# Designing a minibinder against a bacterial OmpA-like domain

This site on a bacterial OmpA-like domain-containing protein mixes charge with grease. Arginines stand beside leucines on a helical face, next to strands carrying more hydrophobic side chains. A binder must accommodate both on one surface, and this 94-residue minibinder approaches mainly with its beta sheet.

Target: MRKALFLTLSLASLAFAPGAMAAGVAGMAAVSYGEPVLTAVSVSFPDSSTTFRPDASTAELLAEAKGATIIYVSGRTSTLRPSASDEALALRRALSARQYLIARGVSPLKIMVNFASAADFVADNSTPEGRYENQRVDIEVIYVPTY

Starting binder: SIELNMEIVLVERIGELEWVITVQVLIDEDIDLSDDEVLEIAEKQLKEKARKLGHELEIKDLKVFDREGNDVILKFIALNSSEEFIKRFRRLVN

A model of the two together, with the target as the first chain:
Amino acid sequence: MRKALFLTLSLASLAFAPGAMAAGVAGMAAVSYGEPVLTAVSVSFPDSSTTFRPDASTAELLAEAKGATIIYVSGRTSTLRPSASDEALALRRALSARQYLIARGVSPLKIMVNFASAADFVADNSTPEGRYENQRVDIEVIYVPTY
Amino acid sequence: SIELNMEIVLVERIGELEWVITVQVLIDEDIDLSDDEVLEIAEKQLKEKARKLGHELEIKDLKVFDREGNDVILKFIALNSSEEFIKRFRRLVN
């Protein structure tokens, strides 16, 4: 498709430019980027567990992660205060999720890991149900479409 | 002889030229290495890779952070290391 690329650029200033010229800007550099698409999932772990086990619907969403531009993997605990052993737990959860993604074809270069113990609570940490929600991995899959 | 499968999984800046680096080491199931042996081999390999980038890697407090069998997490402080070097080093190790 020959593009009125520069004609489109002047639309903001001209607003009412003369009838469209199909100016032949070659389409050889016509790669456009769409708005980034974010898919976010969370997977909880049983107490002390580091085994990443997404349910079927989450696994289905993550199956498309191979095409992502970048993926953030964040490991967390529900513990009361930071400690070395709890930081190791948070890290191990994130690494289990990372290995799951790599096994399904995601490039390690696209996966950014972070971890923290006793941080970023998403639920009431004083209840067992809230602690289960807090002891988790968050995965943010970012895809930038091209046209 | 033994070459460790290492990957830098986290880099945290703690000063202008100081970084905490976290490395995951996956040892083959049929190889049994003590913590001290893992640290010795890893340090040698990390320094060799840094030398390929023209940098003499200065390591402080290299230790086993966590270990589950042959899945070992190491941490150390990289001293006198620019951000440009750290980015290139991570790509080379990984």

The structures are computed, and every effect on binding is a judgment drawn from a structure prediction model's rating of the interface, with nothing measured. Each round mutates the parent, meaning the best design so far.

## The sheet against the helical face

Round 1 changes binder Asp71 to Gln. The aspartate, on strand 5, forms a salt bridge with target Arg92 and a backbone hydrogen bond to the same residue. Predicted binding is much weaker, and the model cannot place the variant reliably. Glutamine is longer and neutral, so the lost charge pairing is the likely cause. The parent stays.

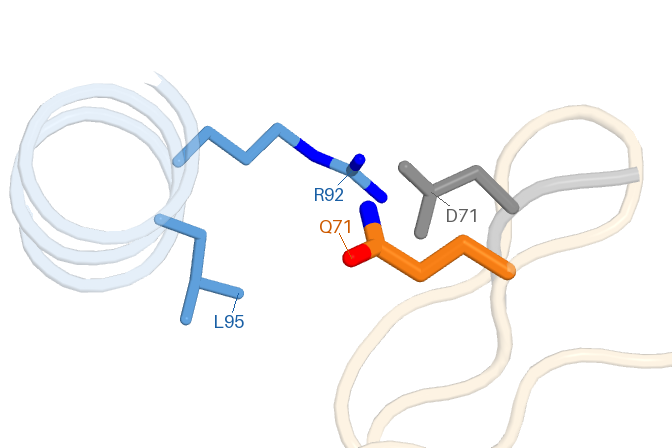
Asp71 to Gln near target Arg92 and Leu95, with the old side chain gray, the new one orange and target residues blue. The close-ups each come from a single predicted structure, whose polar contacts are dashed; the text counts only contacts that most of the models share.

Round 2 combines binder Val9 to Ile, Gln24 to Asn, Phe65 to Tyr and Val72 to Ile. Val9 rests on target Leu95, and Phe65 on Glu87, Ala88 and Leu91. Gln24 grazes target Arg92 and Leu95, while Val72 grazes Arg92. The set is predicted to impair binding and is dropped. Each substitution is conservative, and without a dependable pose none can be singled out.

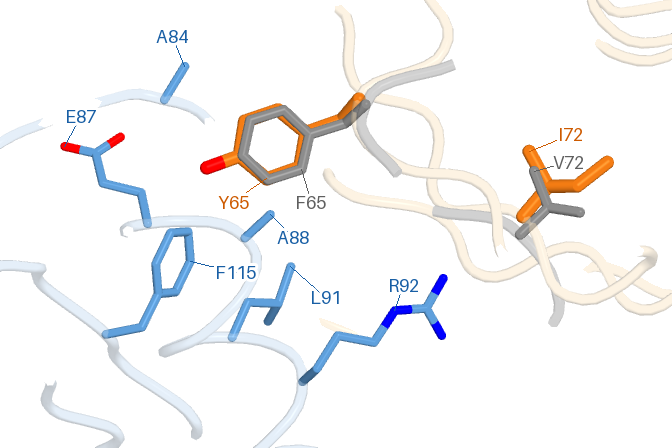
Phe65 to Tyr and Val72 to Ile, with target Glu87, Ala88, Leu91 and Arg92.

In round 3, binder Asp66 to Glu alters a strand 4 residue that lies against target Ala88 and pairs with Arg92. The modelled interaction gets far weaker, leaving no trustworthy pose, and Asp66 is retained. Since the charge is unchanged, the extra methylene probably crowds the site or misplaces the carboxylate.

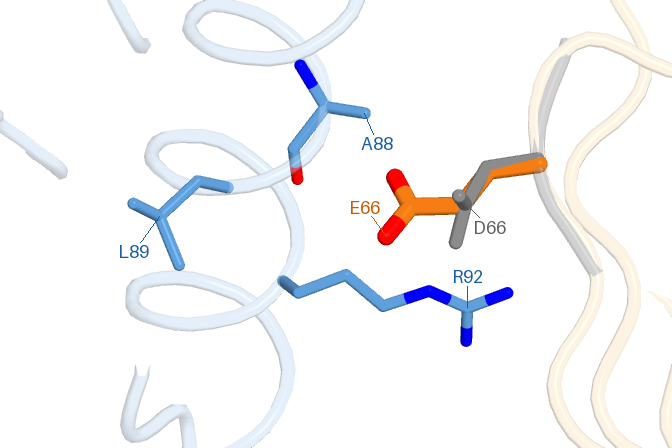
Asp66 to Glu, overlaid on the parent's pose beside target Ala88 and Arg92.

Round 4 tries binder Glu7 to Trp and Ile73 to Phe. Glu7 makes a salt bridge with target Arg98, and Ile73 leans on Arg92. By the model, this variant is much less likely to bind, and it is discarded. Its placement is uncertain, but the missing acid or the bulk of either ring could be responsible.

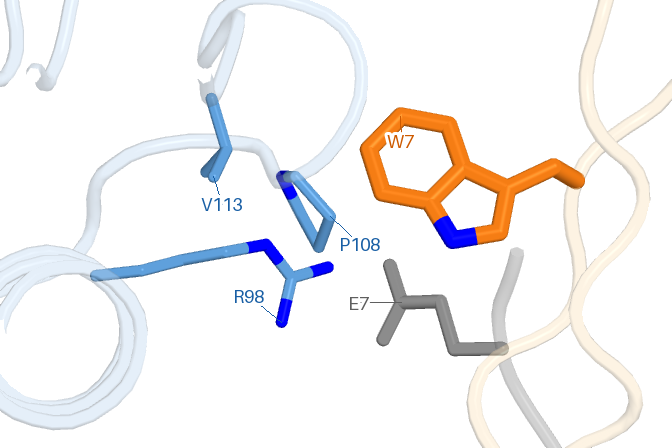
Glu7 to Trp, overlaid on the parent's pose near target Arg98, Pro108 and Val113.

Round 5 brings binder Val9 to Tyr, Phe65 to Leu, Asp66 to Gly and Glu68 to Asp. Val9 covers target Leu95, Phe65 covers the patch around Leu91, and both acids pair with Arg92. Predicted binding falls sharply, with no reliable pose, so the parent stands. Removing one partner of target Arg92 while shortening another is a plausible cause, though the hydrophobic changes may contribute.

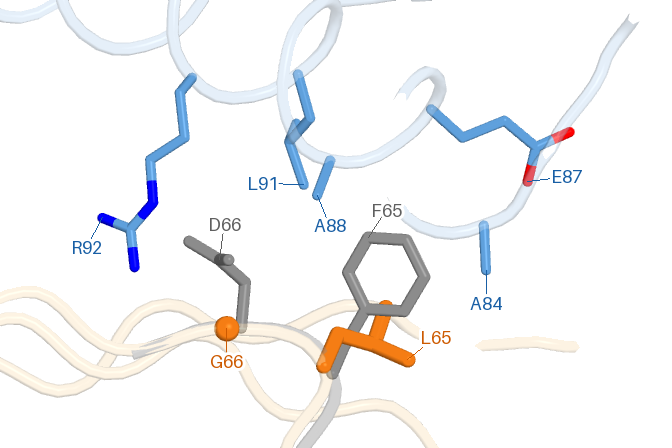
Phe65 to Leu and Asp66 to Gly, overlaid on the parent's pose by target Ala88, Leu91 and Arg92.

## Strand 1 and its surroundings

Round 6 changes only binder Leu10 to Ile, where the leucine contacts target Phe115. The mutation is predicted to improve binding and enters the parent. Ile10 keeps that contact and also reaches target Val113. Its beta-branched shape favors strands and seems to fit this hydrophobic surface better.

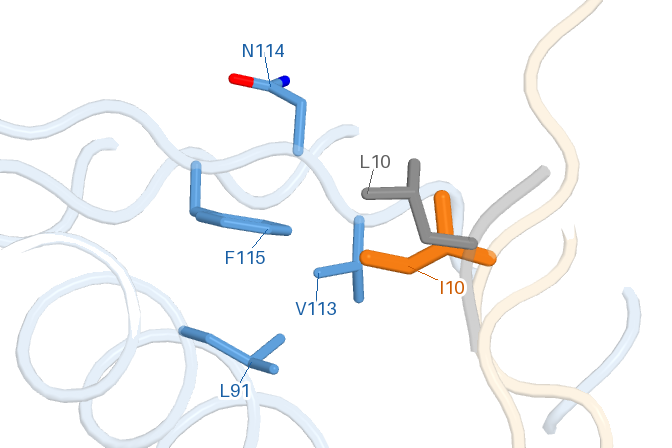
Leu10 to Ile beside target Val113 and Phe115.

Round 7 pairs binder Glu7 to Asp with Phe65 to Leu. Glu7 bridges to target Arg98, and Phe65 now spans Glu87, Ala88, Leu91 and Phe115. The modelled interaction gets stronger, and both mutations carry forward. Asp7 preserves the salt bridge, whereas Leu65 only brushes target Leu91. Elsewhere, binder Ile73 gains contact with target Leu95, and binder Arg90 hydrogen-bonds to the backbone of target Ile111. A small shift in docking may offset the lost ring, but neither mutation can be credited alone.

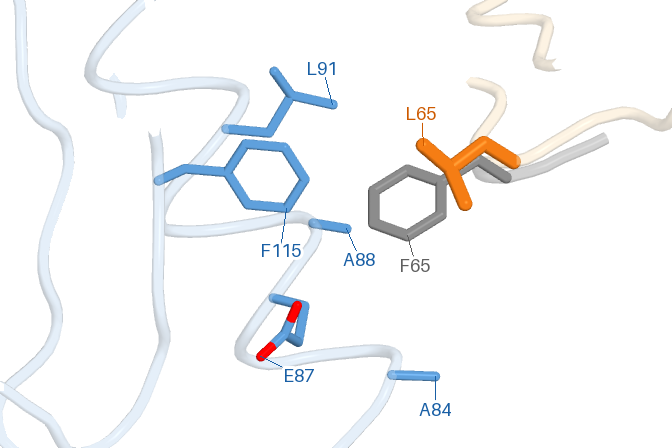
Phe65 to Leu facing target Glu87, Ala88, Leu91 and Phe115.

In round 8 the mutations are binder Ile8 to Arg and Glu68 to Lys. Ile8 lightly touches target Arg98, while Glu68 lies along Arg92 and pairs with its charge. Predicted binding is far weaker, no convincing complex emerges, and both are rejected. Each puts a positive charge near a target arginine, which suggests repulsion on top of a lost salt bridge.

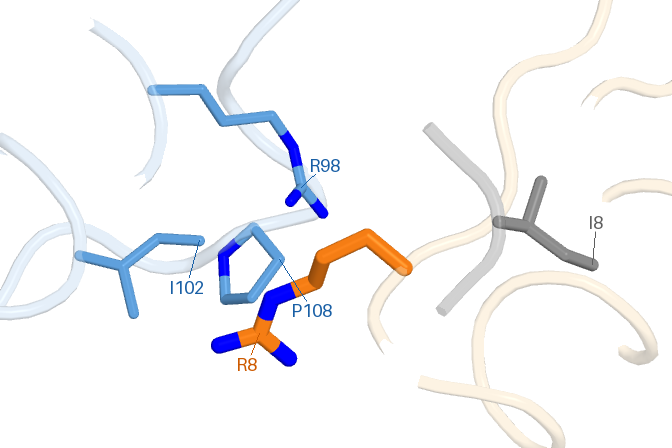
Ile8 to Arg, overlaid on the parent's pose near target Arg98 and Pro108.

Round 9 introduces binder Val9 to Glu, Gln24 to Met, Glu68 to Asp and Asp71 to Gln. Val9 sits on target Leu95 and Arg98, Gln24 skims Arg92, Leu95 and Gln99, and both acids bridge to Arg92. The combination is predicted to impair binding severely and is set aside without a firm pose. Gln71 was already costly alone in round 1, so the result says little about the others.

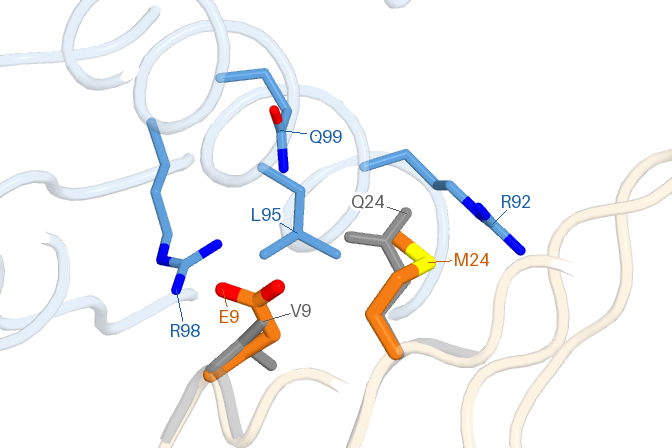
Val9 to Glu and Gln24 to Met, overlaid on the parent's pose by target Arg92, Leu95 and Arg98.

Round 10 tests binder Ile8 to Arg with Asn94 to Trp. Both original residues are marginally in contact with target Arg98, and the terminal Asn94 also approaches Pro108 and Leu109. The model finds the variant much less likely to bind and cannot dock it with confidence, so the parent remains. Repulsion between binder Arg8 and target Arg98 would fit rounds 8 and 10, although that mutation is never tested alone.

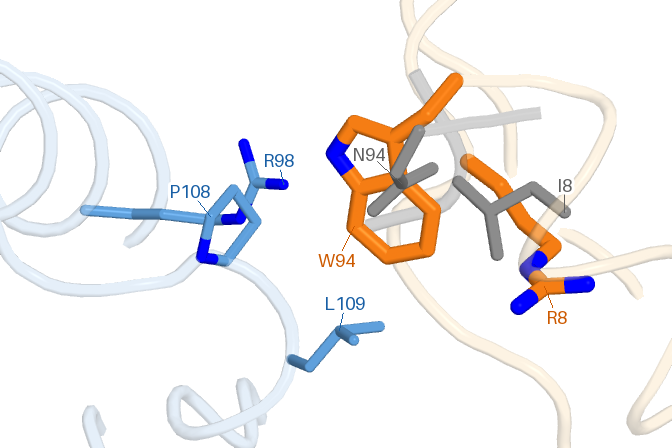
Asn94 to Trp and Ile8 to Arg, with target Arg98, Pro108 and Leu109.

## Helix 2 and strand 2

Round 11 changes binder Phe89 to Leu, at a helix 2 position with no persistent target contact. Predicted binding is essentially unchanged, and Phe89 stays. The leucine makes no lasting contact either, which probably explains the indifference.

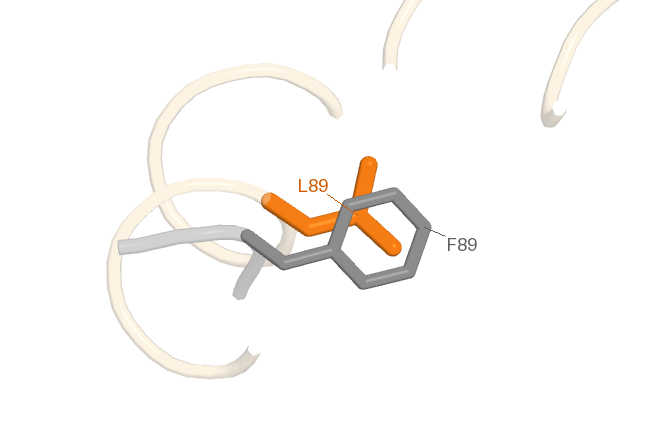
Phe89 to Leu, with no target residue close enough to draw.

Round 12 combines binder Thr22 to Tyr, Gln24 to Glu, Leu65 to Phe and Leu92 to Ala. Binder Thr22 and Leu92 have no steady partner on the target. Gln24 skims target Arg92, Leu95 and Gln99, and Leu65 brushes Leu91. Predicted binding is stronger, making this the new parent.

Tyr22 now lies against target Phe115, Glu24 adds a salt bridge to Arg92, and the restored Phe65 covers Glu87, Ala88, Leu91 and Phe115. Binder Ala92 stays out of contact, while binder Arg90 gains a hydrogen bond to the backbone of target Pro108. Aromatic packing and an additional acid both suit this surface, but the round cannot separate their contributions.

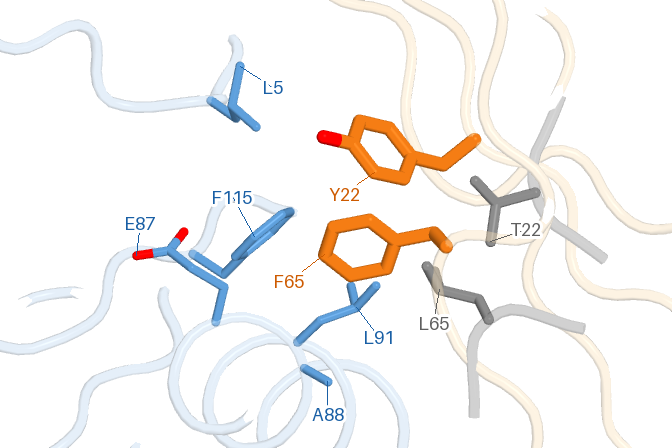
Leu65 to Phe and Thr22 to Tyr, with target Glu87, Ala88, Leu91 and Phe115.

## Strands 1 and 4

Round 13 changes binder Arg67 to Lys, where the arginine only grazes target Arg92. The modelled interaction holds about level, and the mutation is not adopted. Lysine keeps the same charge and faint contact, and a new contact between binder Ile73 and target Leu91 brings no evident benefit.

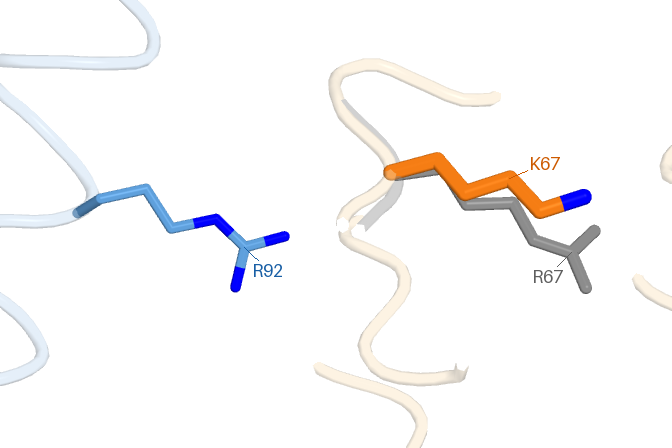
Arg67 to Lys beside target Arg92.

Round 14 takes binder Arg13 to His, at a strand 1 position lacking any consistent target contact. Predicted binding scarcely moves, so the parent keeps Arg13. Histidine is equally unengaged, suggesting that this particular swap is tolerated.

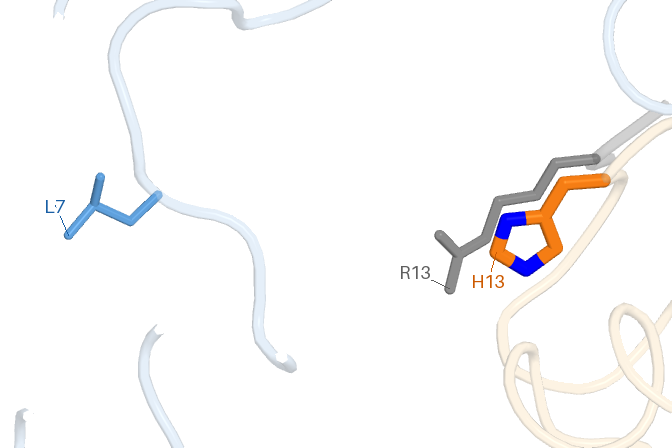
Arg13 to His near target Leu7.

Round 15 makes binder Glu12 to Ala and Arg67 to Ser. Glu12 has no regular target partner, and Arg67 lies at the fringe of target Arg92. The pair is predicted to impair binding greatly, yields no dependable pose and is dropped. The parent's contacts do not explain so large a loss.

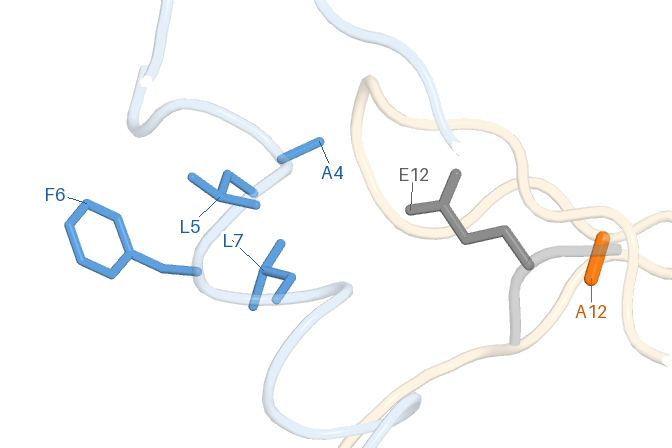
Glu12 to Ala near target Leu5, Phe6 and Leu7.

Round 16 joins binder Glu12 to Gln with Arg13 to Leu, replacing residues that have no stable contact with the target. Predicted binding is far weaker, the pose is unresolved, and the parent is kept. Again the contacts offer no explanation. Losing Glu12 is common to rounds 15 and 16, so it may support the binder's fold or charge balance, but its role is never isolated.

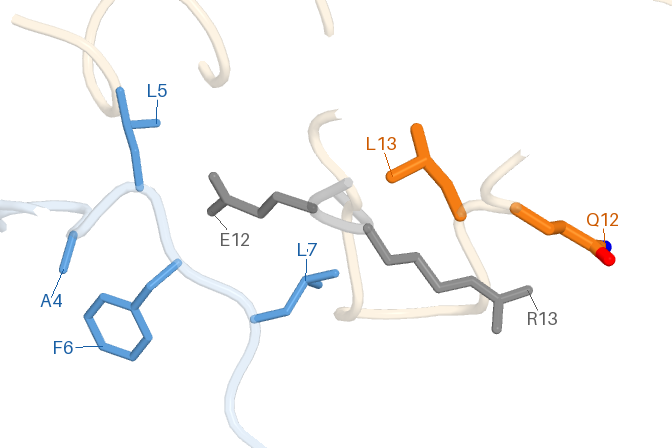
Glu12 to Gln and Arg13 to Leu, overlaid on the parent's pose near target Leu5, Phe6 and Leu7.

Round 17 makes binder Phe65 to Leu on its own, removing the ring that spans target Glu87, Ala88, Leu91 and Phe115. The modelled interaction gets weaker, and Phe65 stays. Leucine retains just a glancing contact with target Leu91, and binder Arg90 loses its hydrogen bonds to the backbone of target Pro108 and Ile111. The ring probably fills the patch and helps seat the binder. The gain in round 7 may therefore have come from Asp7, or leucine's effect may depend on the surrounding sequence.

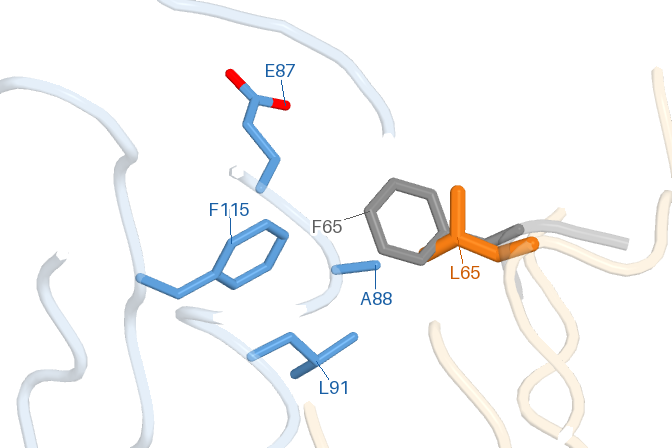
Phe65 to Leu with target Glu87, Ala88, Leu91 and Phe115.

## The complete interface

The best design is the parent from round 12, with a confidently modelled interface and much stronger predicted binding than the start. It carries Glu7 to Asp, Leu10 to Ile, Thr22 to Tyr, Gln24 to Glu and Leu92 to Ala.

Final binder: SIELNMDIVIVERIGELEWVIYVEVLIDEDIDLSDDEVLEIAEKQLKEKARKLGHELEIKDLKVFDREGNDVILKFIALNSSEEFIKRFRRAVN

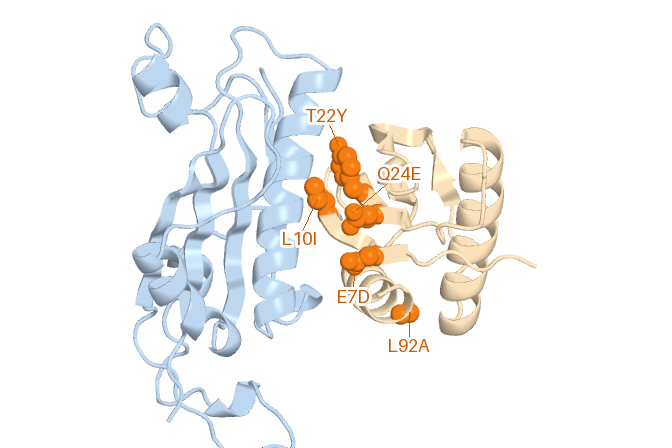
The final complex, with the target pale blue, the binder pale orange and side chains that differ from the start as orange spheres.

The predictions favor acids facing the target's arginines. Binder Glu24, Asp66, Glu68 and Asp71 surround target Arg92, with binder Ile73 packed alongside, while binder Asp7 meets target Arg98. Length matters as well as charge, since position 66 prefers aspartate to glutamate.

On the nonpolar surface, the model favors a binder phenylalanine at 65 over target Leu91, and an isoleucine at 10 against target Val113 and Phe115. Binder Tyr22 adds a ring beside target Phe115, and the compact Val9 covers target Leu95. From helix 2, binder Arg90 hydrogen-bonds to the backbone of target Pro108 and Ile111, and binder Arg90 and Arg91 both rest on target Leu109.

The predictions argue against neutralizing binder Asp71, lengthening Asp66 or shrinking Phe65 in this design. More tentatively, because the evidence comes from combined mutations, they also argue against replacing binder Glu12 or adding positive charge next to target Arg92 and Arg98.